Swapping side chains on a minibinder for a DUF7689 protein

Our target is a DUF7689 domain-containing protein from a Gemmataceae bacterium.

Here is its sequence: MTDPLKHLEEIFPNLAGVGYTPKSEKSAICNCIAYAAGDETRRWTGYRDLDYHWPEGAQEGLTLDALVSAFAALGYSICDGGNFEADFEKAALYADKGGWWTHAAKQCDDDQWTSKLGSLEDIVHRTPEAVAGPDPAYGEIACYMKRKRSE

And here is the starting minibinder: QSRRYRVRLTVSGSEAARRAAEEMREYARDDEEYREVVEELLERNDFDKEDEAEVEIELDEDRLELLLKVFAIGRAAVNDQDYPGRLRMEVEEV

Here is the predicted structure of the unmutated complex.
């Protein structure tokens, strides 16, 4: 009776109610921020140091503003919400109570979302709220950002 | 006059703590200022020797800046690779 994904539901209290599916195994080279930004080759830590990446021109740091500036460097702008818009790519940015970024989720080519959950399974989830919640979940969705899809 | 900050670092999971400490120490190895901050945080408070640890230190703004970079490295090592371990930091001006 043990569901192999039950451990995720213990960490993310909204996950079972919202609905999710596991994805194929992904590289452990990138982290959740990089994954949401479309970069599966590097870890994005908030600082441009060592083997880690943070976009040129973006504000360094752990504050939400730093994360917003990183996605802005990739052409994203803050938008009103996570509704699907066929001509746009969207990301949801998460932060804790102190305003430090915790996670980013990427909108799929439909109204679903995908997240890299550290060393846990990557998932597709129906709403960004699926991975929100108190620690050890990712806190609250702080904003949504979007950019036009490349042709 | 230099501003002072109280920093509280918490971690759950002995493997997570060890991994974070290893990465922080490696990052700081060749720079005495970083090493001093890391040692005050980790070794003086036995951070990496317990299954769950909480350490608290007080720093000025310049040393807090160094700590934030070190913390980002440790957080990447823990939160992105060794789930369910968690490395967290809270900062409060005093």
């Amino acid at each position: 009776m043990t569901d192999p994904l039950k451990h995720l539901e213990e960490i993310f209290p909204n996950l079972a109610g919202v609905g999710y599916t596991p994805k194929s195994e992904k590289s452990a080279i990138c982290n959740c921020i990089a994954y949401a930004a479309g970069d599966e080759t590097r870890r994005w830590t908030g600082y441009r140091d060592l083997d880690y990446h943070w976009p040129e021109g973006a504000q360094e740091g752990l504050t939400l503003d730093a994360l917003v500036s990183a996605f802005a460097a990739l052409g994203y702008s803050i938008c009103d919400g996570g509704n699907f818009e066929a001509d746009f790519e969207k990301a949801a940015l998460y932060a804790d109570k102190g305003g430090w970024w915790t996670h980013a989720a990427k909108q799929c080519d439909d109204d679903q979302w995908t997240s890299k959950l550290g060393s846990l399974e990557d998932i597709v989830h129906r709403t960004p709220e699926a991975v929100a919640g108190p620690d050890p979940a990712y806190g609250e969705i702080a904003c949504y950002m979007k950019r036009k899809r490349s042709e | 006059q230099s501003r002072r900050y109280r920093v509280r670092l918490t971690v759950s999971g002995s493997e997570a703590a060890r991994r974070a400490a290893e990465e922080m120490r490696e990052y700081a190895r060749d720079d005495e200022e970083y090493r001093e901050v890391v040692e005050e945080l980790l070794e003086r408070n036995d951070f990496d020797k317990e299954d769950e640890a909480e350490v608290e230190i007080e720093l000025d703004e310049d040393r807090l800046e160094l700590l934030l970079k070190v913390f980002a490295i440790g957080r990447a090592a823990v939160n992105d690779q060794d789930y369910p371990g968690r490395l967290r930091m809270e900062v409060e001006e005093v």

Every structure and every verdict on binding that follows is computed, and none has been measured.

We begin with G85R, in the binder's loop after helix 3, where glycine makes no lasting contact. The swap is predicted to boost binding, and it becomes the running best. Arginine lies against target T102, P136 and Y138, forms a salt bridge with D135 and hydrogen bonds to the A137 backbone. Its long stem and charged tip probably both contribute.

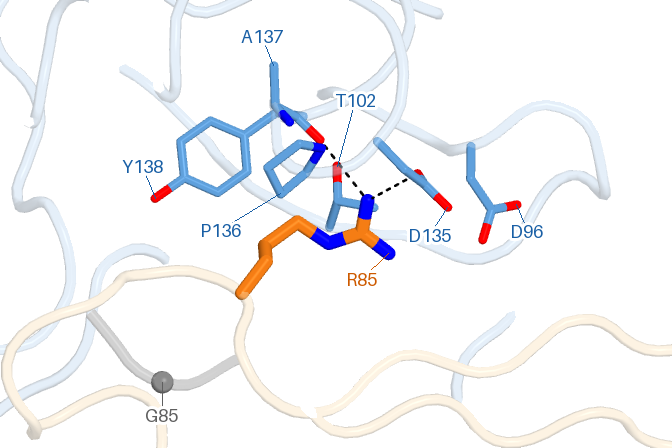
G85R near target T102 and D135 to Y138, with the old side chain in gray, the new one in orange and target residues in blue. Throughout, dashed lines are the polar contacts of just the one model drawn; the text follows the consensus of the predictions, so the two can differ.

S12K changes a serine on binder strand 1 that is clear of the target. Predicted binding stays about level, so we keep serine. Lysine finds no partner either, which presumably explains the tie.

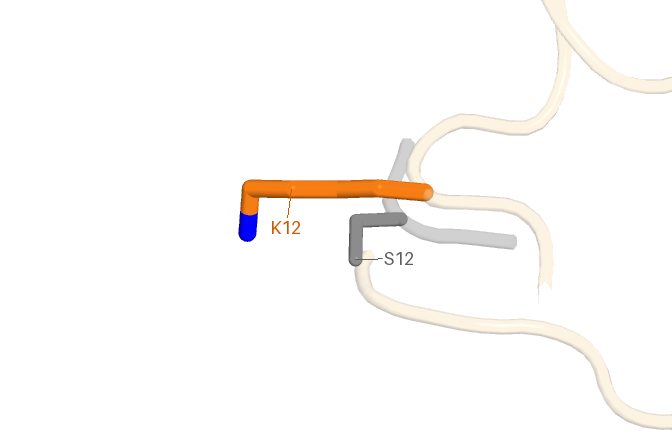
S12K, with no target residue near enough to draw.

Now consider A20V+R25L+Y27A+L68M. On the binder's helix 1, A20 and R25 have no steady partners, while Y27 touches target L50. On its helix 3, L68 meets target L62 and W100. This variant is predicted to bind far more weakly. Methionine keeps leucine's partners, but alanine loses L50 and the binder shifts. Removing the tyrosine ring is a plausible cause, though we cannot separate the four swaps.

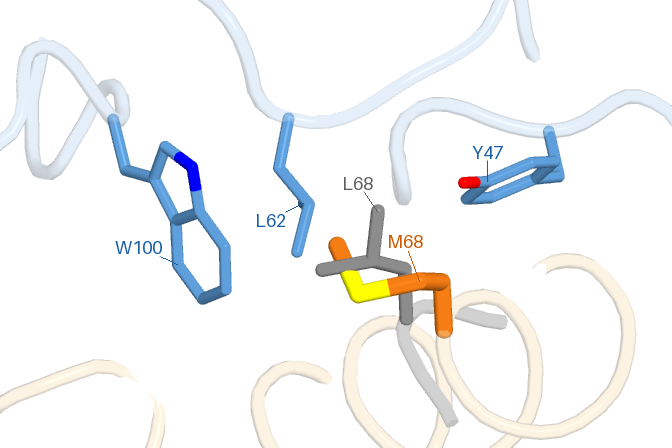
L68M beside target Y47, L62 and W100.

R85N replaces the arginine that reaches target T102 and D135 through Y138. The calculation disfavors it. Asparagine keeps the hydrogen bond to A137 but gives up the packing and the salt bridge, so that bond alone seems a poor substitute.

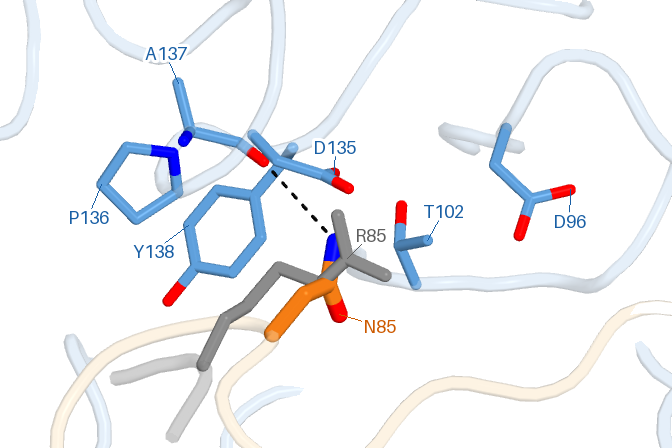
R85N near target T102 and D135 to Y138.

Next comes R75I+N79R+Y83F+M89T. Binder R75 rests on target W101 and bonds to its backbone, and binder Y83 touches target I11. The other two make only glancing contact, N79 with target G118 and S119, and M89 with target L62 and D96. Predicted binding is much worse. No reliable placement of the binder emerges, so contacts cannot tell us which swap is responsible.

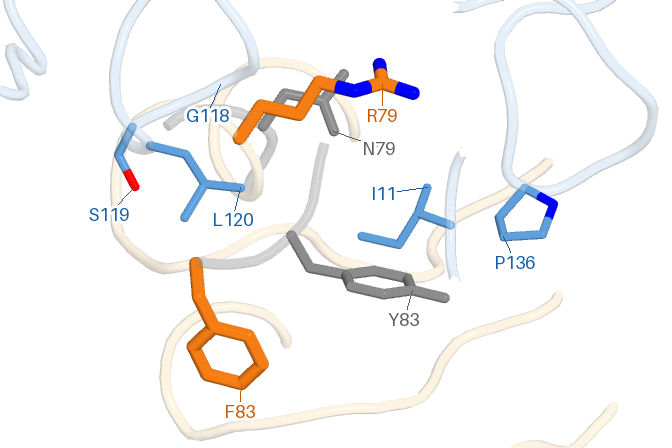
N79R+Y83F overlaid on the running best's pose, near target I11, G118, S119, L120 and P136.

R85I puts a branched hydrophobic residue in place of the arginine that pairs with target D135 and leans on T102, P136 and Y138. It is predicted to diminish binding. Isoleucine still meets P136 and Y138, but T102, the salt bridge and the A137 hydrogen bond are lost. Packing alone apparently falls short too.

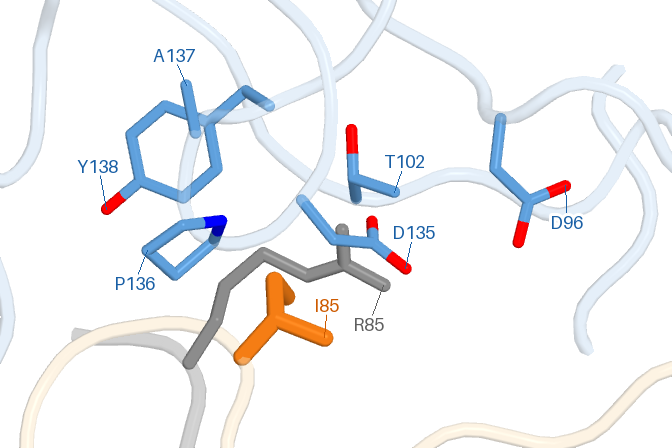
R85I with target T102, D135, P136 and Y138.

One step back along the binder's loop, P84W replaces a proline nestled among target I11, F12, L117, L120 and Y138. The variant is predicted to bind worse. The binder moves, and tryptophan merely grazes target W101 and T102. The large ring probably cannot fit where proline sits.

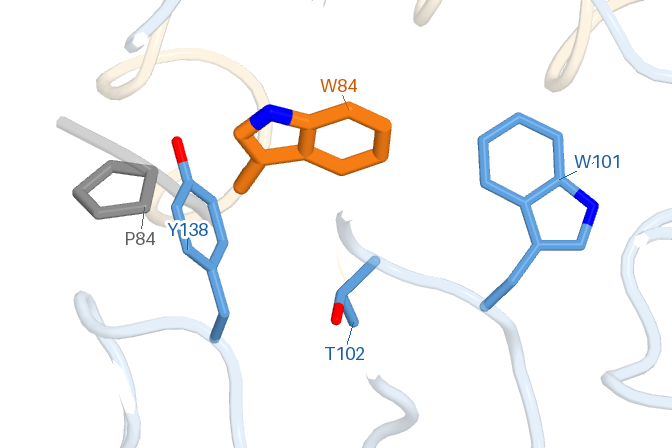
P84W near target W101, T102 and Y138.

With R85S, a small polar residue takes over from the arginine spanning target T102 and D135 through Y138. The prediction is weaker binding. Serine only brushes P136, and is likely too short to do arginine's work.

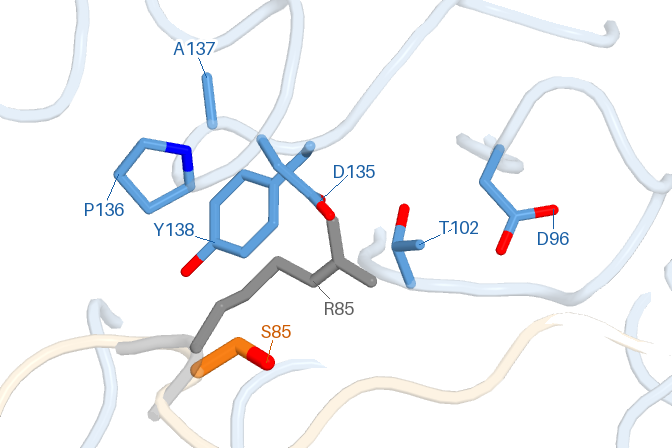
R85S alongside target T102 and D135 to Y138.

P84N takes the proline out of its hydrophobic surroundings, target I11, F12, L117, L120 and Y138, in favor of an amide. This is disfavored by the calculation. Asparagine hardly reaches Y138, and the binder shifts, gaining some contacts and losing others. Since both a bulky and a polar replacement lose ground, proline's compact shape and rigid backbone may be what count.

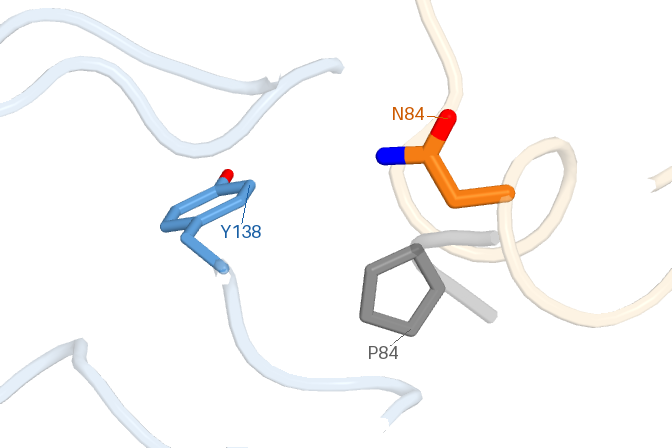
P84N next to target Y138.

On binder helix 3, A72I enlarges an alanine that sits against target Y47. The swap is predicted to diminish binding sharply, and the complex can no longer be modelled with confidence. The likely reason is crowding, with the helix too close to the target to admit a branched side chain.

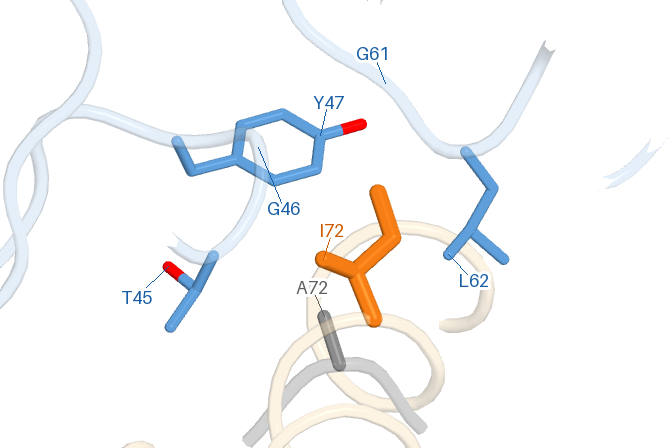
A72I among target T45, G46, Y47, G61 and L62.

Next door, F71M replaces a ring that touches target L62. The calculation has no real preference, and phenylalanine stays. Methionine only skims L62, and binder L68 loses touch with it as well, which suggests some slack in this patch.

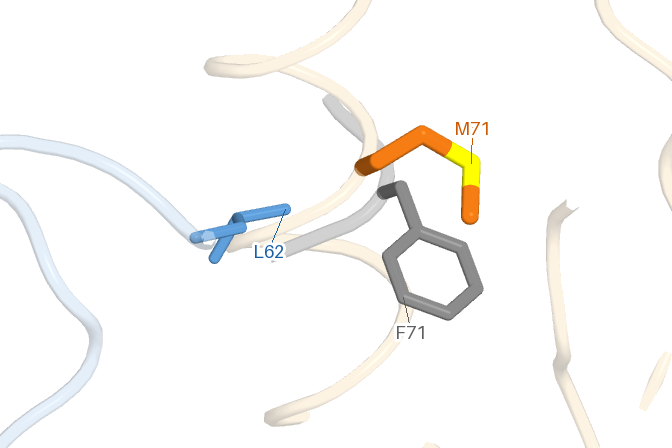
F71M beside target L62.

Q81E adds a charge at the end of binder helix 3, where the main chain hydrogen bonds to target S119. It is predicted to bind about as well, and the running best is unchanged. The bonding to S119 survives, presumably because it needs no particular side chain, though binder R88 loses its salt bridge to target D135.

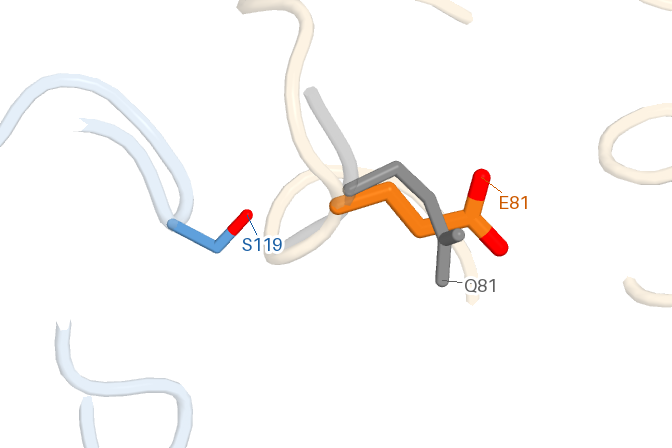
Q81E beside target S119.

K69R changes a helix 3 lysine that lies on target Y47 and pairs with D49. This variant is predicted to bind more tightly, so we carry K69R forward with G85R. Arginine keeps both contacts and adds a salt bridge to target E60. Its broad charged group seems better suited to spanning two acids.

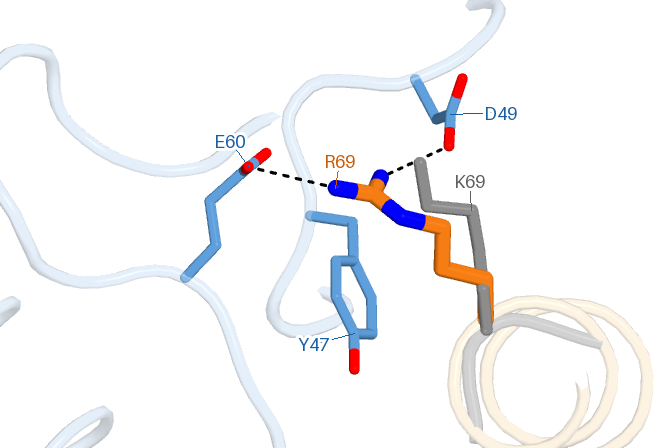
K69R with target Y47, D49 and E60.

Now take Y27F+R69M+R85A+V91A. Binder Y27 bonds to target D49 and touches L50, and binder R69 engages target Y47, D49 and E60. Binder R85 covers target T102 and D135 through Y138, while V91, on binder strand 3, meets target W100. The calculation strongly disfavors the set. Phenylalanine and methionine keep the packing but lose the polar bonds, neither alanine holds a contact, and the pose changes. The losses probably add up, though their shares are unknown.

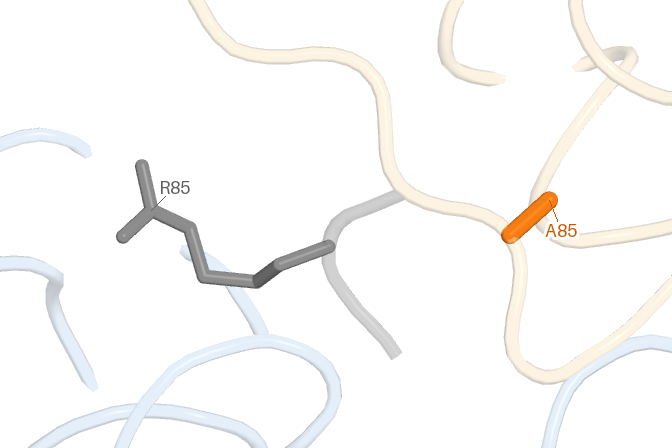
R85A, with no target residue close enough to show.

Y27F alone removes just the hydroxyl from the tyrosine that bonds to target D49 and rests against D49 and L50. It is predicted to bind more weakly. The hydrogen bond disappears and the ring scarcely meets L50, suggesting that the hydroxyl helps anchor it.

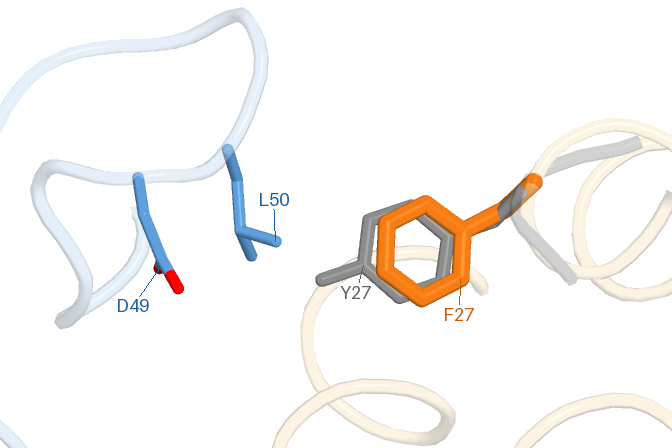
Y27F near target D49 and L50.

D80Q neutralizes an aspartate on binder helix 3 that forms a salt bridge with target R43. Predicted binding is diminished. Glutamine lies against R43 and hydrogen bonds to it, and its backbone bonds to target S119, but these apparently do not repay the lost charge pair.

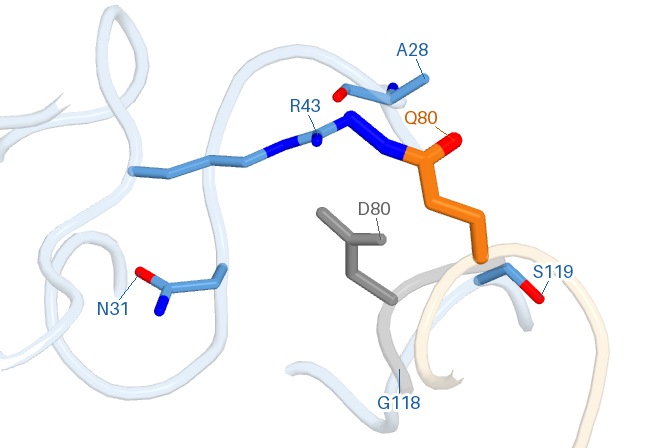
D80Q among target A28, N31, R43, G118 and S119.

Then we have L64F+A76D+D80Q+D82F. Binder L64 has no steady partner, A76 touches target Y52, D80 pairs with target R43, and D82 just brushes target S119 and L120. The combination is predicted to bind better and becomes the running best. Binder F64 now reaches target W100. Binder D76 fits against target R43, T45 and Y52, with a salt bridge to R43 and a hydrogen bond to Y52. Binder Q80 rests on R43 and bonds to the backbone of target A28, while the main chain of binder F82 bonds to target S119.

Notice that D80Q, disfavored alone, is carried forward here. Perhaps D76 takes over the job of pairing with R43, but no single swap can claim the gain.

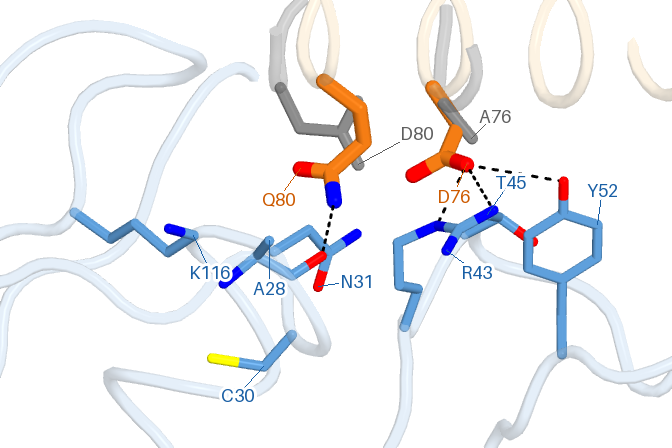
A76D+D80Q near target A28, R43, T45 and Y52.

In F64M+R69L+A72K+F82E, the outgoing binder residues are F64 against target W100, R69 against target Y47, D49 and E60, A72 against target Y47 and L62, and F82, whose backbone bonds to target S119. The variant is predicted to bind far worse, with no trustworthy pose to inspect. Crowding at position 72 would echo A72I, and leucine cannot form arginine's salt bridges, but both explanations are inferences.

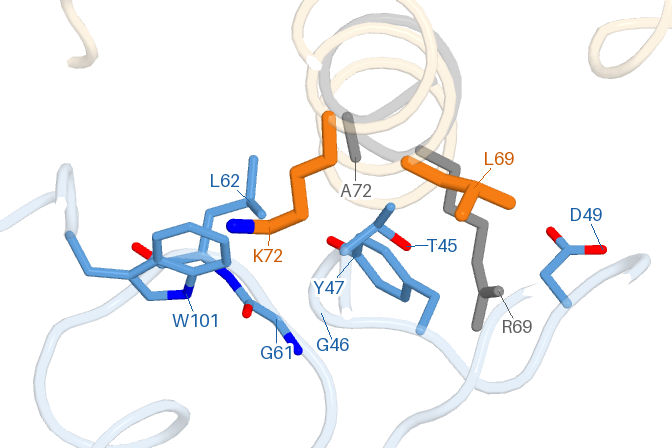
R69L+A72K overlaid on the running best's pose, near target T45, Y47, D49, L62 and W101.

The best design overall is therefore L64F+K69R+A76D+D80Q+D82F+G85R. It is predicted to bind far more tightly than the start, and its interface is modelled with confidence.

Here is its sequence: QSRRYRVRLTVSGSEAARRAAEEMREYARDDEEYREVVEELLERNDFDKEDEAEVEIELDEDRFELLLRVFAIGRDAVNQQFYPRRLRMEVEEV

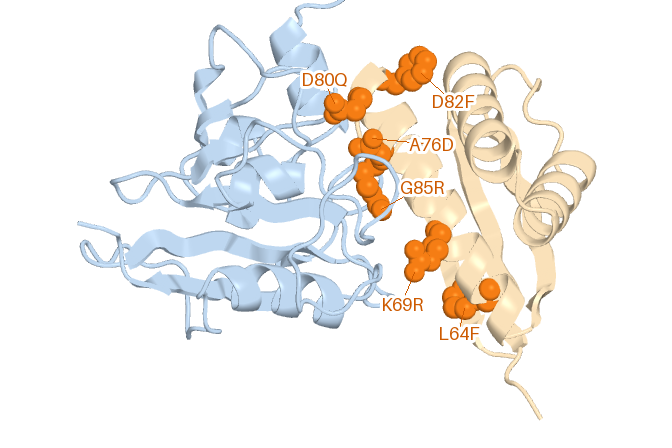
The whole final complex, with the target in pale blue, the binder in pale orange and the side chains that differ from the start as orange spheres.

So what does this target want? The predictions favor an interface carried by the binder's helix 3 and the loop after it, with side chains that combine packing and polar bonds. That means arginine at 85 for target D135 and its neighbors, arginine at 69 for target Y47, D49 and E60, and, from helix 1, tyrosine at 27 for target D49 and L50. An acid facing target R43 also seems preferred, at 80 or, as in the best design, at 76.

For shape, the predictions favor a small alanine at binder position 72 and proline at 84. The best design also covers target W100 and L62 with hydrophobic side chains at 64, 68, 71, 89 and 91, and meets target S119 with its backbone, though most of those contacts are not tested singly. What the predictions tell us to avoid is adding bulk at 72, replacing the proline at 84, shortening the arginine at 85, dropping the hydroxyl at 27, or leaving target R43 without an acidic partner.